Q: The target is a DUF3052 domain-containing protein, with this sequence: MTTPAGYSGTPLWKKLGLKPGMRAQLLHADPGWRIPLDEPGAPDPIDWLEPGDDGPAALVLAFYREAADYLGELDAIGARIRPDGMLWAAWPRRAAGHVSDIDENLLRDAALDRGLVDVKVAALSTDWSGLKIVWRRENR

The starting minibinder is: HLSEEELFRRFKRYQVRKAAYYAKRYGDPYLYNKMLAVENFEEMKEVAEEFGDFLGIPYDFEEDLEDFDGDV

Predicted structure:
Amino acid sequence: MTTPAGYSGTPLWKKLGLKPGMRAQLLHADPGWRIPLDEPGAPDPIDWLEPGDDGPAALVLAFYREAADYLGELDAIGARIRPDGMLWAAWPRRAAGHVSDIDENLLRDAALDRGLVDVKVAALSTDWSGLKIVWRRENR
Amino acid sequence: HLSEEELFRRFKRYQVRKAAYYAKRYGDPYLYNKMLAVENFEEMKEVAEEFGDFLGIPYDFEEDLEDFDGDV
């Protein structure tokens, strides 16, 4: 595993909350991008959904470079992760010098408007920040 | 890497920034003012867990701190 960005040494699969048996999906990931799982303690098995699968998911990790794409997909992803799943919305990491029209509060605002809520933020890699989004307890 | 004191300072900065967002969104500075006043991890945990209850999430302070990357 490459050294995680920032202070934490926590493996990415653990930060994401990836667990054995989950239906999990990557959306819009750069070619070849993977969650490292070839280490002791990593979860196995994972039911990896193809990018076009629109069925229920326990974990969706979606990479966004433009706010419009996040806003356009949020309702559909929310329905897929209800009631107990999670969305990790990833955007270009500002601490690494990247620029985009996405920031943490944009993601949070849109989630809150739809009955979702952010749980925590983490660096997913040198280049990507992520915000964990779930259904508020009252809206599950 | 980071001393415990530096980790506390950075994590508090993040927690205060998040609390400020929610104070503005909901027009209620109650939890923001409590987070500003936090002087140690034990106090921060109590306020952060109160935030989690308010937001309706399964918040775990120790997990959040363990995963914290020092900047976001």

A: Every structure and outcome here is computed, so the verdicts reflect predictions rather than measured affinities.

Q: What's the predicted binding outcome of mutating the binder's Asp67 to Asn?

A: No meaningful shift. This helix 4 residue loses its salt bridge with the target's Lys120, but still hydrogen bonds to Thr10 and rests against Lys15. The charge appears dispensable, and the starting design remains the current lead.

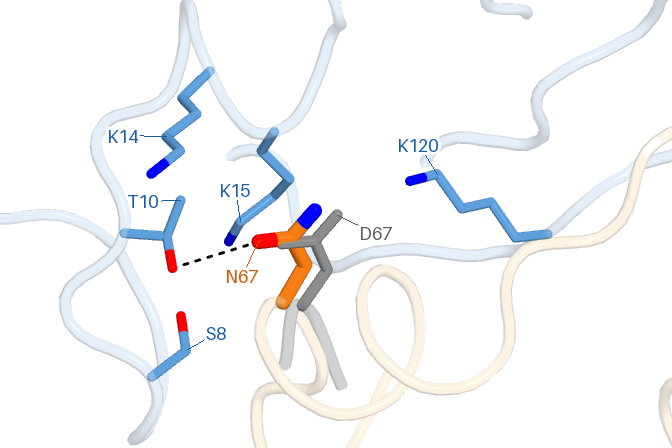
Asp67 to Asn near the target's Thr10, Lys15 and Lys120, with the old side chain gray, the new one orange and target residues blue. Each close-up shows one of several predicted models, with close polar atoms joined by dashes; a bond that most other predictions lack is treated as absent in the text.

Q: Assess whether Pro58 to Asp damages binding in the model.

A: It doesn't; predicted binding improves. Proline in this loop only grazes the target's Arg137, whereas aspartate forms salt bridges with Arg137 and Arg140. Elsewhere, the binder's Arg10 picks up the target's Tyr7. An acid suits these arginines, though the benefit could also come from removing proline's backbone constraint. This mutant becomes the current lead.

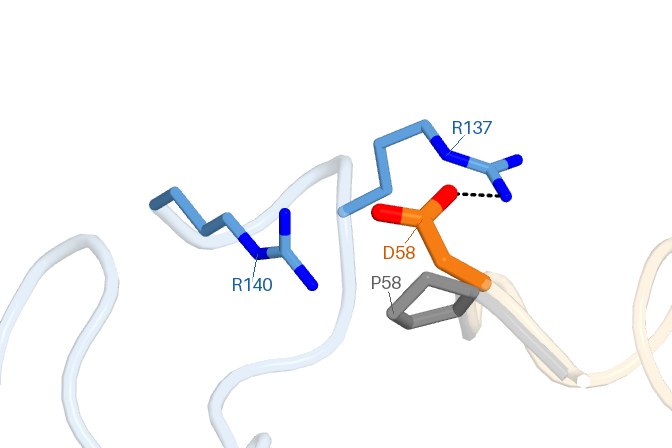
Pro58 to Asp beside the target's Arg137 and Arg140.

Q: Would Phe54 to Tyr likely compromise the binder's hold on the target?

A: Unlikely; the predicted hold stays about the same. Phe54, in helix 3, hydrogen bonds to the target's Arg136 through its backbone, while tyrosine only brushes that residue. The added hydroxyl finds no target partner, and Phe54 stays.

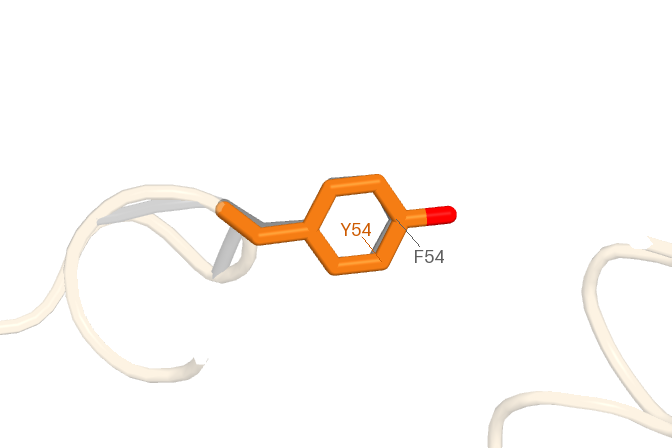
Phe54 to Tyr, with no target residue close enough to be drawn.

Q: Which direction does predicted binding move with Glu63 to Tyr?

A: Downward. Glu63, in helix 4, forms a salt bridge with the target's Lys120. Tyrosine instead lies against that lysine, hydrogen bonds to it through the backbone, and reaches the backbone of the target's Lys15. Meanwhile, the binder's Asp58 loses Arg140, and its Asp69 loses hydrogen bonds to the target's backbone. Accommodating the ring may disturb these other contacts. Glu63 is kept.

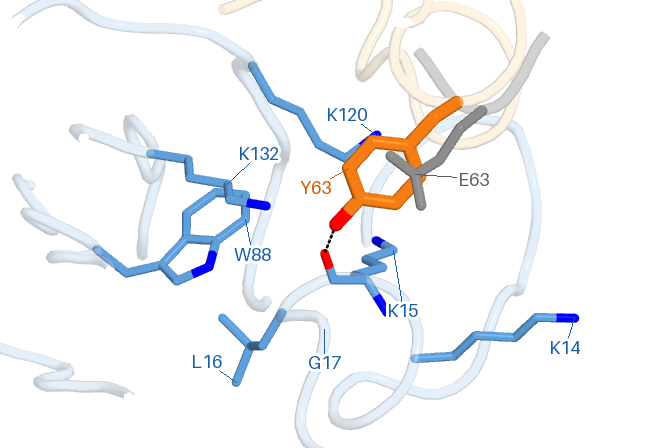
Glu63 to Tyr near the target's Lys14, Lys15 and Lys120.

Q: What outcome is expected from Asp71 to Asn?

A: No meaningful shift. Asp71, in the binder's tail, pairs with the target's Arg93 and leans on Ala95; asparagine hardly engages either. A salt bridge on a presumably mobile tail may be worth little. The current lead is unchanged.

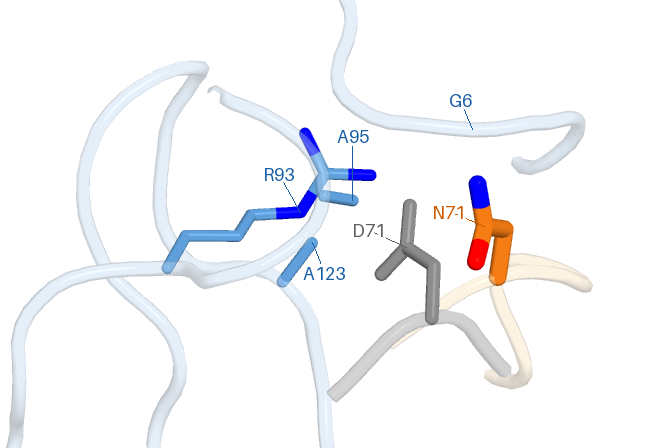
Asp71 to Asn near the target's Arg93 and Ala95.

Q: Assess whether Tyr22 to Trp damages modelled binding.

A: It doesn't; predicted binding is stable. Tyr22, in helix 1, packs against the target's Arg108 and Leu112 and hydrogen bonds to Asp118. Tryptophan keeps the packing and extends it to Val117, but gives up the hydrogen bond. Either aromatic ring seems to serve, and Tyr22 stays.

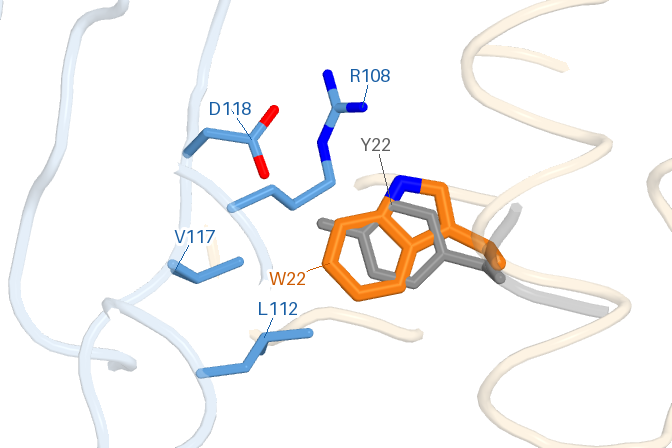
Tyr22 to Trp among the target's Arg108, Leu112, Val117 and Asp118.

Q: Would Gly56 to Ser be expected to weaken the hold?

A: Yes, the predicted hold is far weaker. Gly56, in the loop after helix 3, makes a backbone-to-backbone hydrogen bond with the target's Arg137. Serine loses it, only skimming Val119 and Arg137. The whole binder shifts, and its Tyr22 comes off the target's Arg108. Glycine allows close approaches and backbone angles that other residues find costly, and this loop probably needs that freedom. Gly56 is retained.

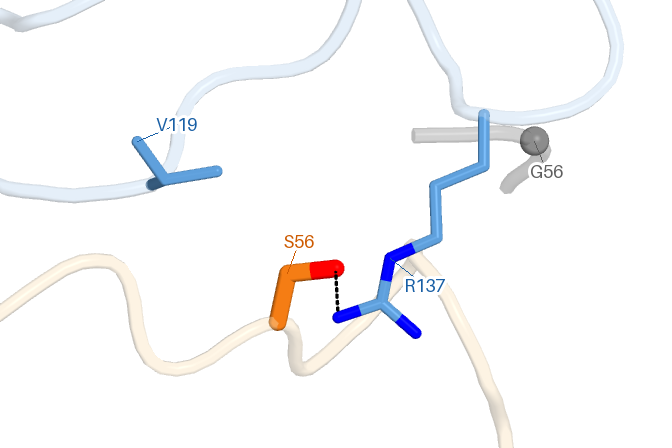
Gly56 to Ser near the target's Val119 and Arg137, with the old binder laid onto the new pose.

Q: Which way does computed binding move with Tyr21 to Val?

A: Downward. From helix 1, Tyr21 spreads across the target's Asn105, Arg108, Asp109 and Leu112, and hydrogen bonds to Asp109. Valine reaches only Asn105 and Arg108. It is hydrophobic, but apparently too short to cover this face of the target's helix. Tyr21 stays.

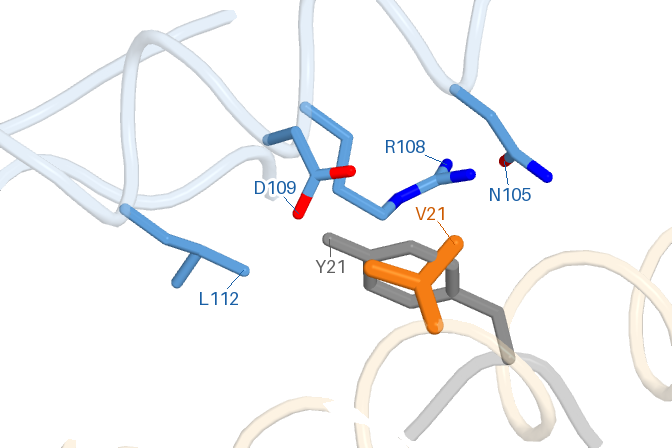
Tyr21 to Val facing the target's Asn105, Arg108, Asp109 and Leu112.

Q: What's the predicted outcome of Asp58 to Ser?

A: No meaningful shift. The salt bridges with the target's Arg137 and Arg140 both disappear, leaving a glancing contact with Arg137. That suggests the earlier gain owes more to replacing proline than to adding charge. The current lead keeps Asp58.

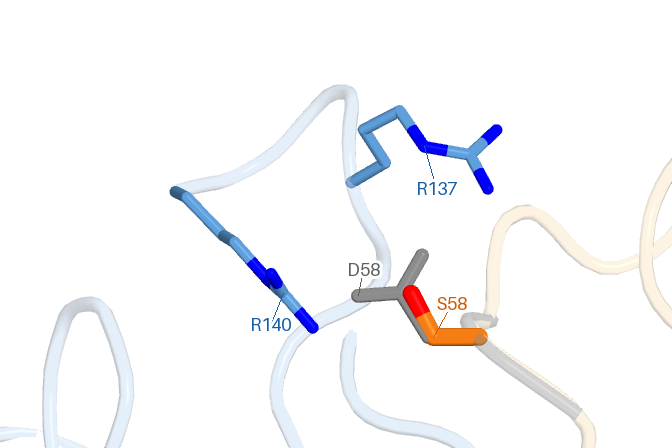
Asp58 to Ser beside the target's Arg137 and Arg140.

Q: Assess whether Glu63 to Gln harms binding in the prediction.

A: It doesn't; modelled binding holds steady. Glutamine gives up the salt bridge with the target's Lys120 and just brushes Lys14, while the binder's Asp64 settles against Lys120. Since a neutral residue of similar size is tolerated, tyrosine's problem here is more likely bulk or shape than missing charge. Glu63 remains.

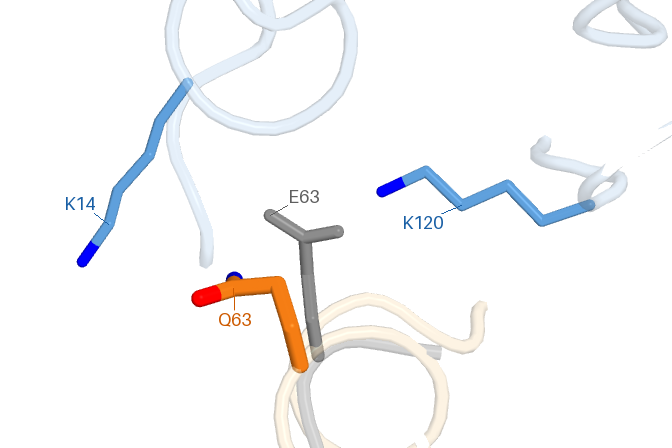
Glu63 to Gln near the target's Lys14 and Lys120.

Q: Would Leu2 to Lys likely loosen the binder's hold?

A: Unlikely; the hold is predicted to stay much the same. Leu2, in the binder's opening loop, rests on the target's Tyr7, whereas lysine makes no lasting contact. The binder's Glu6 and Leu7 move against that ring instead, which may compensate. The mutation is not carried forward.

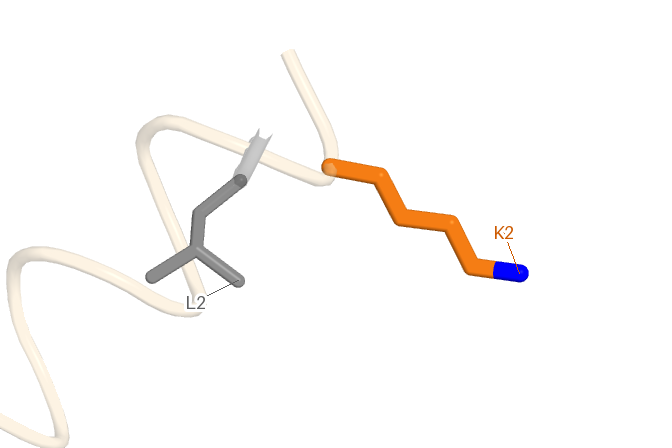
Leu2 to Lys, with the old binder laid onto the new pose and no target residue close enough to be drawn.

Q: In which direction does Tyr21 to Asn take predicted binding?

A: Sharply downward. Asparagine still touches the target's Asn105 and Arg108 and even keeps a hydrogen bond to Asp109, but it loses the packing against Asp109 and Leu112. Valine loses that same packing, so the ring's broad coverage seems to be what counts, and the hydrogen bond cannot replace it. Tyr21 is kept.

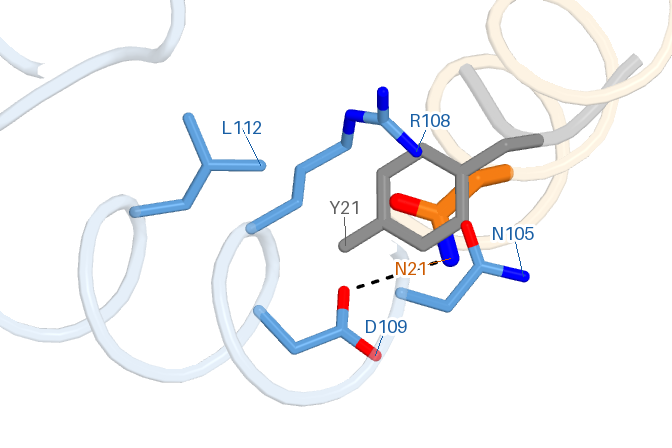
Tyr21 to Asn facing the target's Asn105, Arg108, Asp109 and Leu112.

Q: What's the computed outcome of Val72 to Asp?

A: No meaningful shift. The binder's terminal valine sits against the target's Val121, and aspartate finds no stable partner. This small hydrophobic contact appears to contribute little. The current lead is unchanged.

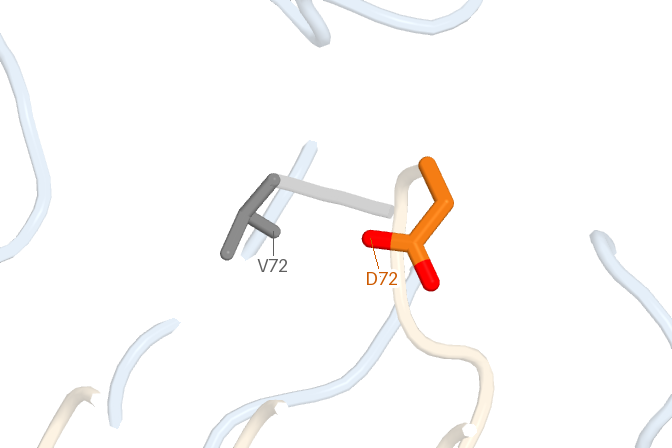
Val72 to Asp, with the old binder laid onto the new pose and no target residue close enough to be drawn.

Q: Assess whether Tyr59 to Asp damages predicted binding.

A: It doesn't; binding is stable in the model. Both residues make only marginal contact with the target's Val119, so even this drastic change of chemistry alters little locally. Tyr59 stays in the loop.

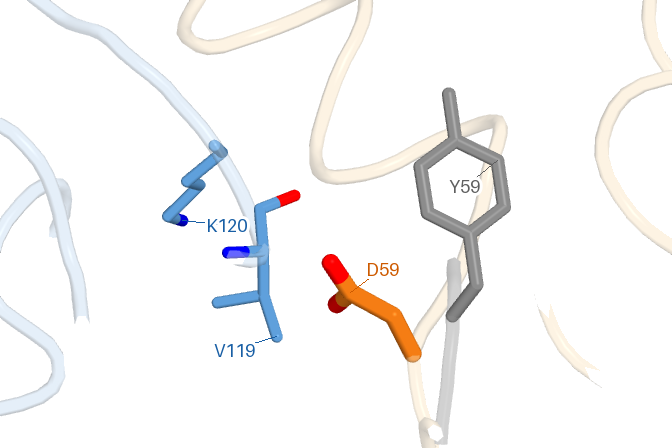
Tyr59 to Asp near the target's Val119 and Lys120.

Q: Would Gln15 to Arg likely compromise the hold?

A: Unlikely; the hold is predicted to tighten. Neither residue at this helix 1 position makes a persistent contact with the target. Next door, the binder's Tyr14 gains packing and a hydrogen bond with the target's Glu104, while its Asp67 loses the hydrogen bond to Thr10. Similar Tyr14 contacts appear in mutants with no predicted gain, however, so the contacts don't explain the result. This mutant, carrying Asp58 and Arg15, becomes the current lead.

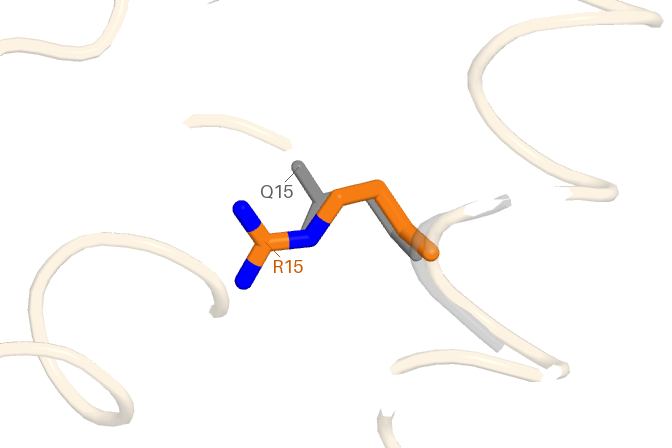
Gln15 to Arg, with no target residue close enough to be drawn.

Q: Which direction does modelled binding move with Asp58 to Asn?

A: Nowhere; it stays flat. A hydrogen bond to the target's Arg137 replaces the salt bridges with Arg137 and Arg140. As with serine, a small neutral polar residue seems sufficient here. The current lead keeps Asp58.

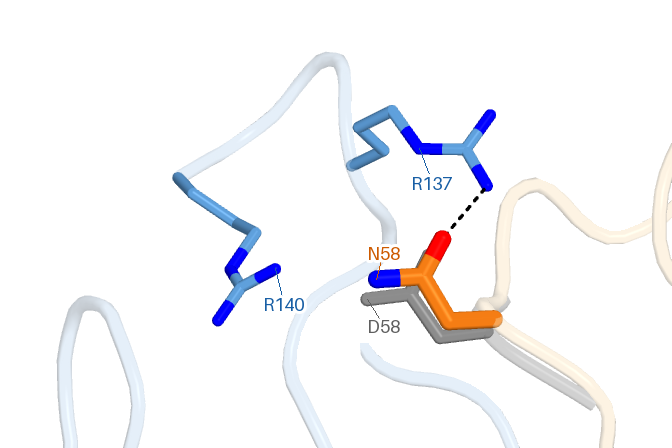
Asp58 to Asn beside the target's Arg137 and Arg140.

Q: What's the expected binding outcome of Asp69 to Trp?

A: A reduction. Asp69, in the tail, forms a salt bridge with the target's Lys15, and nestles against Ala123 while hydrogen bonding to its backbone. Tryptophan loses all of this and only grazes the target's Tyr7. The binder's Asp71 also leaves Ala95, and its Val72 leaves Val121. Asp69 may anchor the tail, though lost charge and added bulk cannot be separated here. It stays.

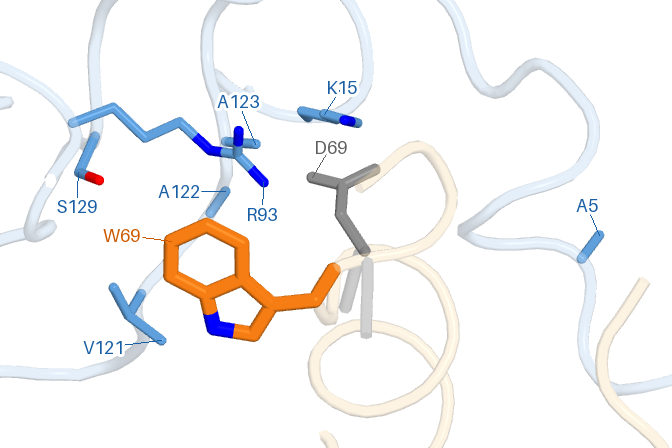
Asp69 to Trp near the target's Lys15, Val121 and Ala123.

Q: Assess whether Leu2 to Phe hurts binding in the model.

A: It doesn't; predicted binding is stable. In the current lead, Leu2 has no consistent contact with the target. Phenylalanine does pack against the target's Tyr7, but to no evident benefit. Together with the lysine result, this suggests a permissive position, and Leu2 remains.

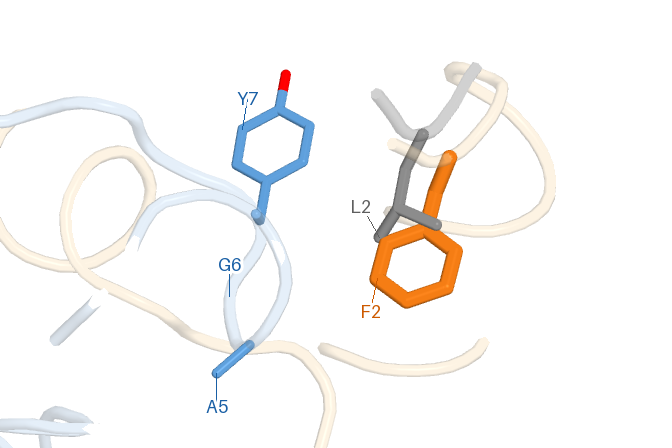
Leu2 to Phe near the target's Ala5, Gly6 and Tyr7.

Q: Which design comes out best overall?

A: The one combining Pro58 to Asp with Gln15 to Arg. It is predicted to bind better than the starting design, with a confidently modelled interface.

Its sequence is: HLSEEELFRRFKRYRVRKAAYYAKRYGDPYLYNKMLAVENFEEMKEVAEEFGDFLGIDYDFEEDLEDFDGDV

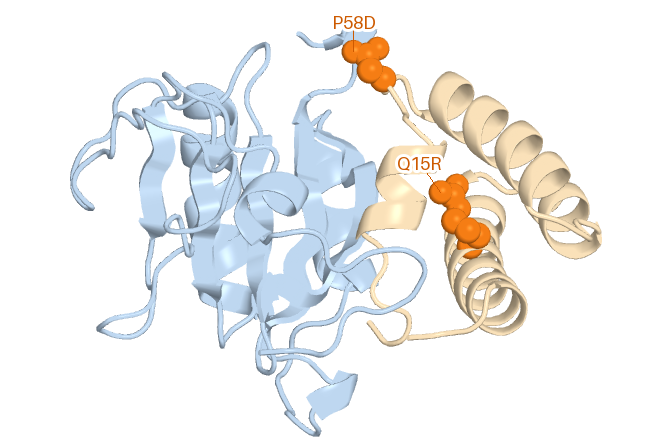
The final complex, with the target pale blue, the binder pale orange and the side chains that differ from the start as orange spheres.

Q: What does this target want from a binder?

A: The predictions favor aromatic coverage of the target's helix from Asn105 to Leu112. The binder's Tyr21 is central, and shrinking it to valine or asparagine is costly, while position 22 accepts tyrosine or tryptophan. Around them, the binder's Tyr14 meets the target's Glu104 and Val121, its Lys18 pairs with Asp118, and its Arg25 pairs with Asp109 and Asp113, though those roles are untested by mutation. Arginine is favored over glutamine at binder position 15, for reasons that remain unclear.

They also favor glycine at binder position 56, whose backbone meets the target's Arg137 while the flanking Leu55 and Ile57 cover Val117 and Val119. Even serine is poorly tolerated in its place. Binder position 58 does best with a small polar residue, charged or not, rather than proline.

Finally, the binder's acidic helix 4 and tail complement the target's Lys14, Lys15, Arg93 and Lys120. The charges at binder positions 63, 67 and 71 each appear expendable on their own, and positions 2, 59 and 72 tolerate the changes tried. The predictions favor keeping the small, acidic Asp69 and avoiding bulky rings at positions 63 and 69.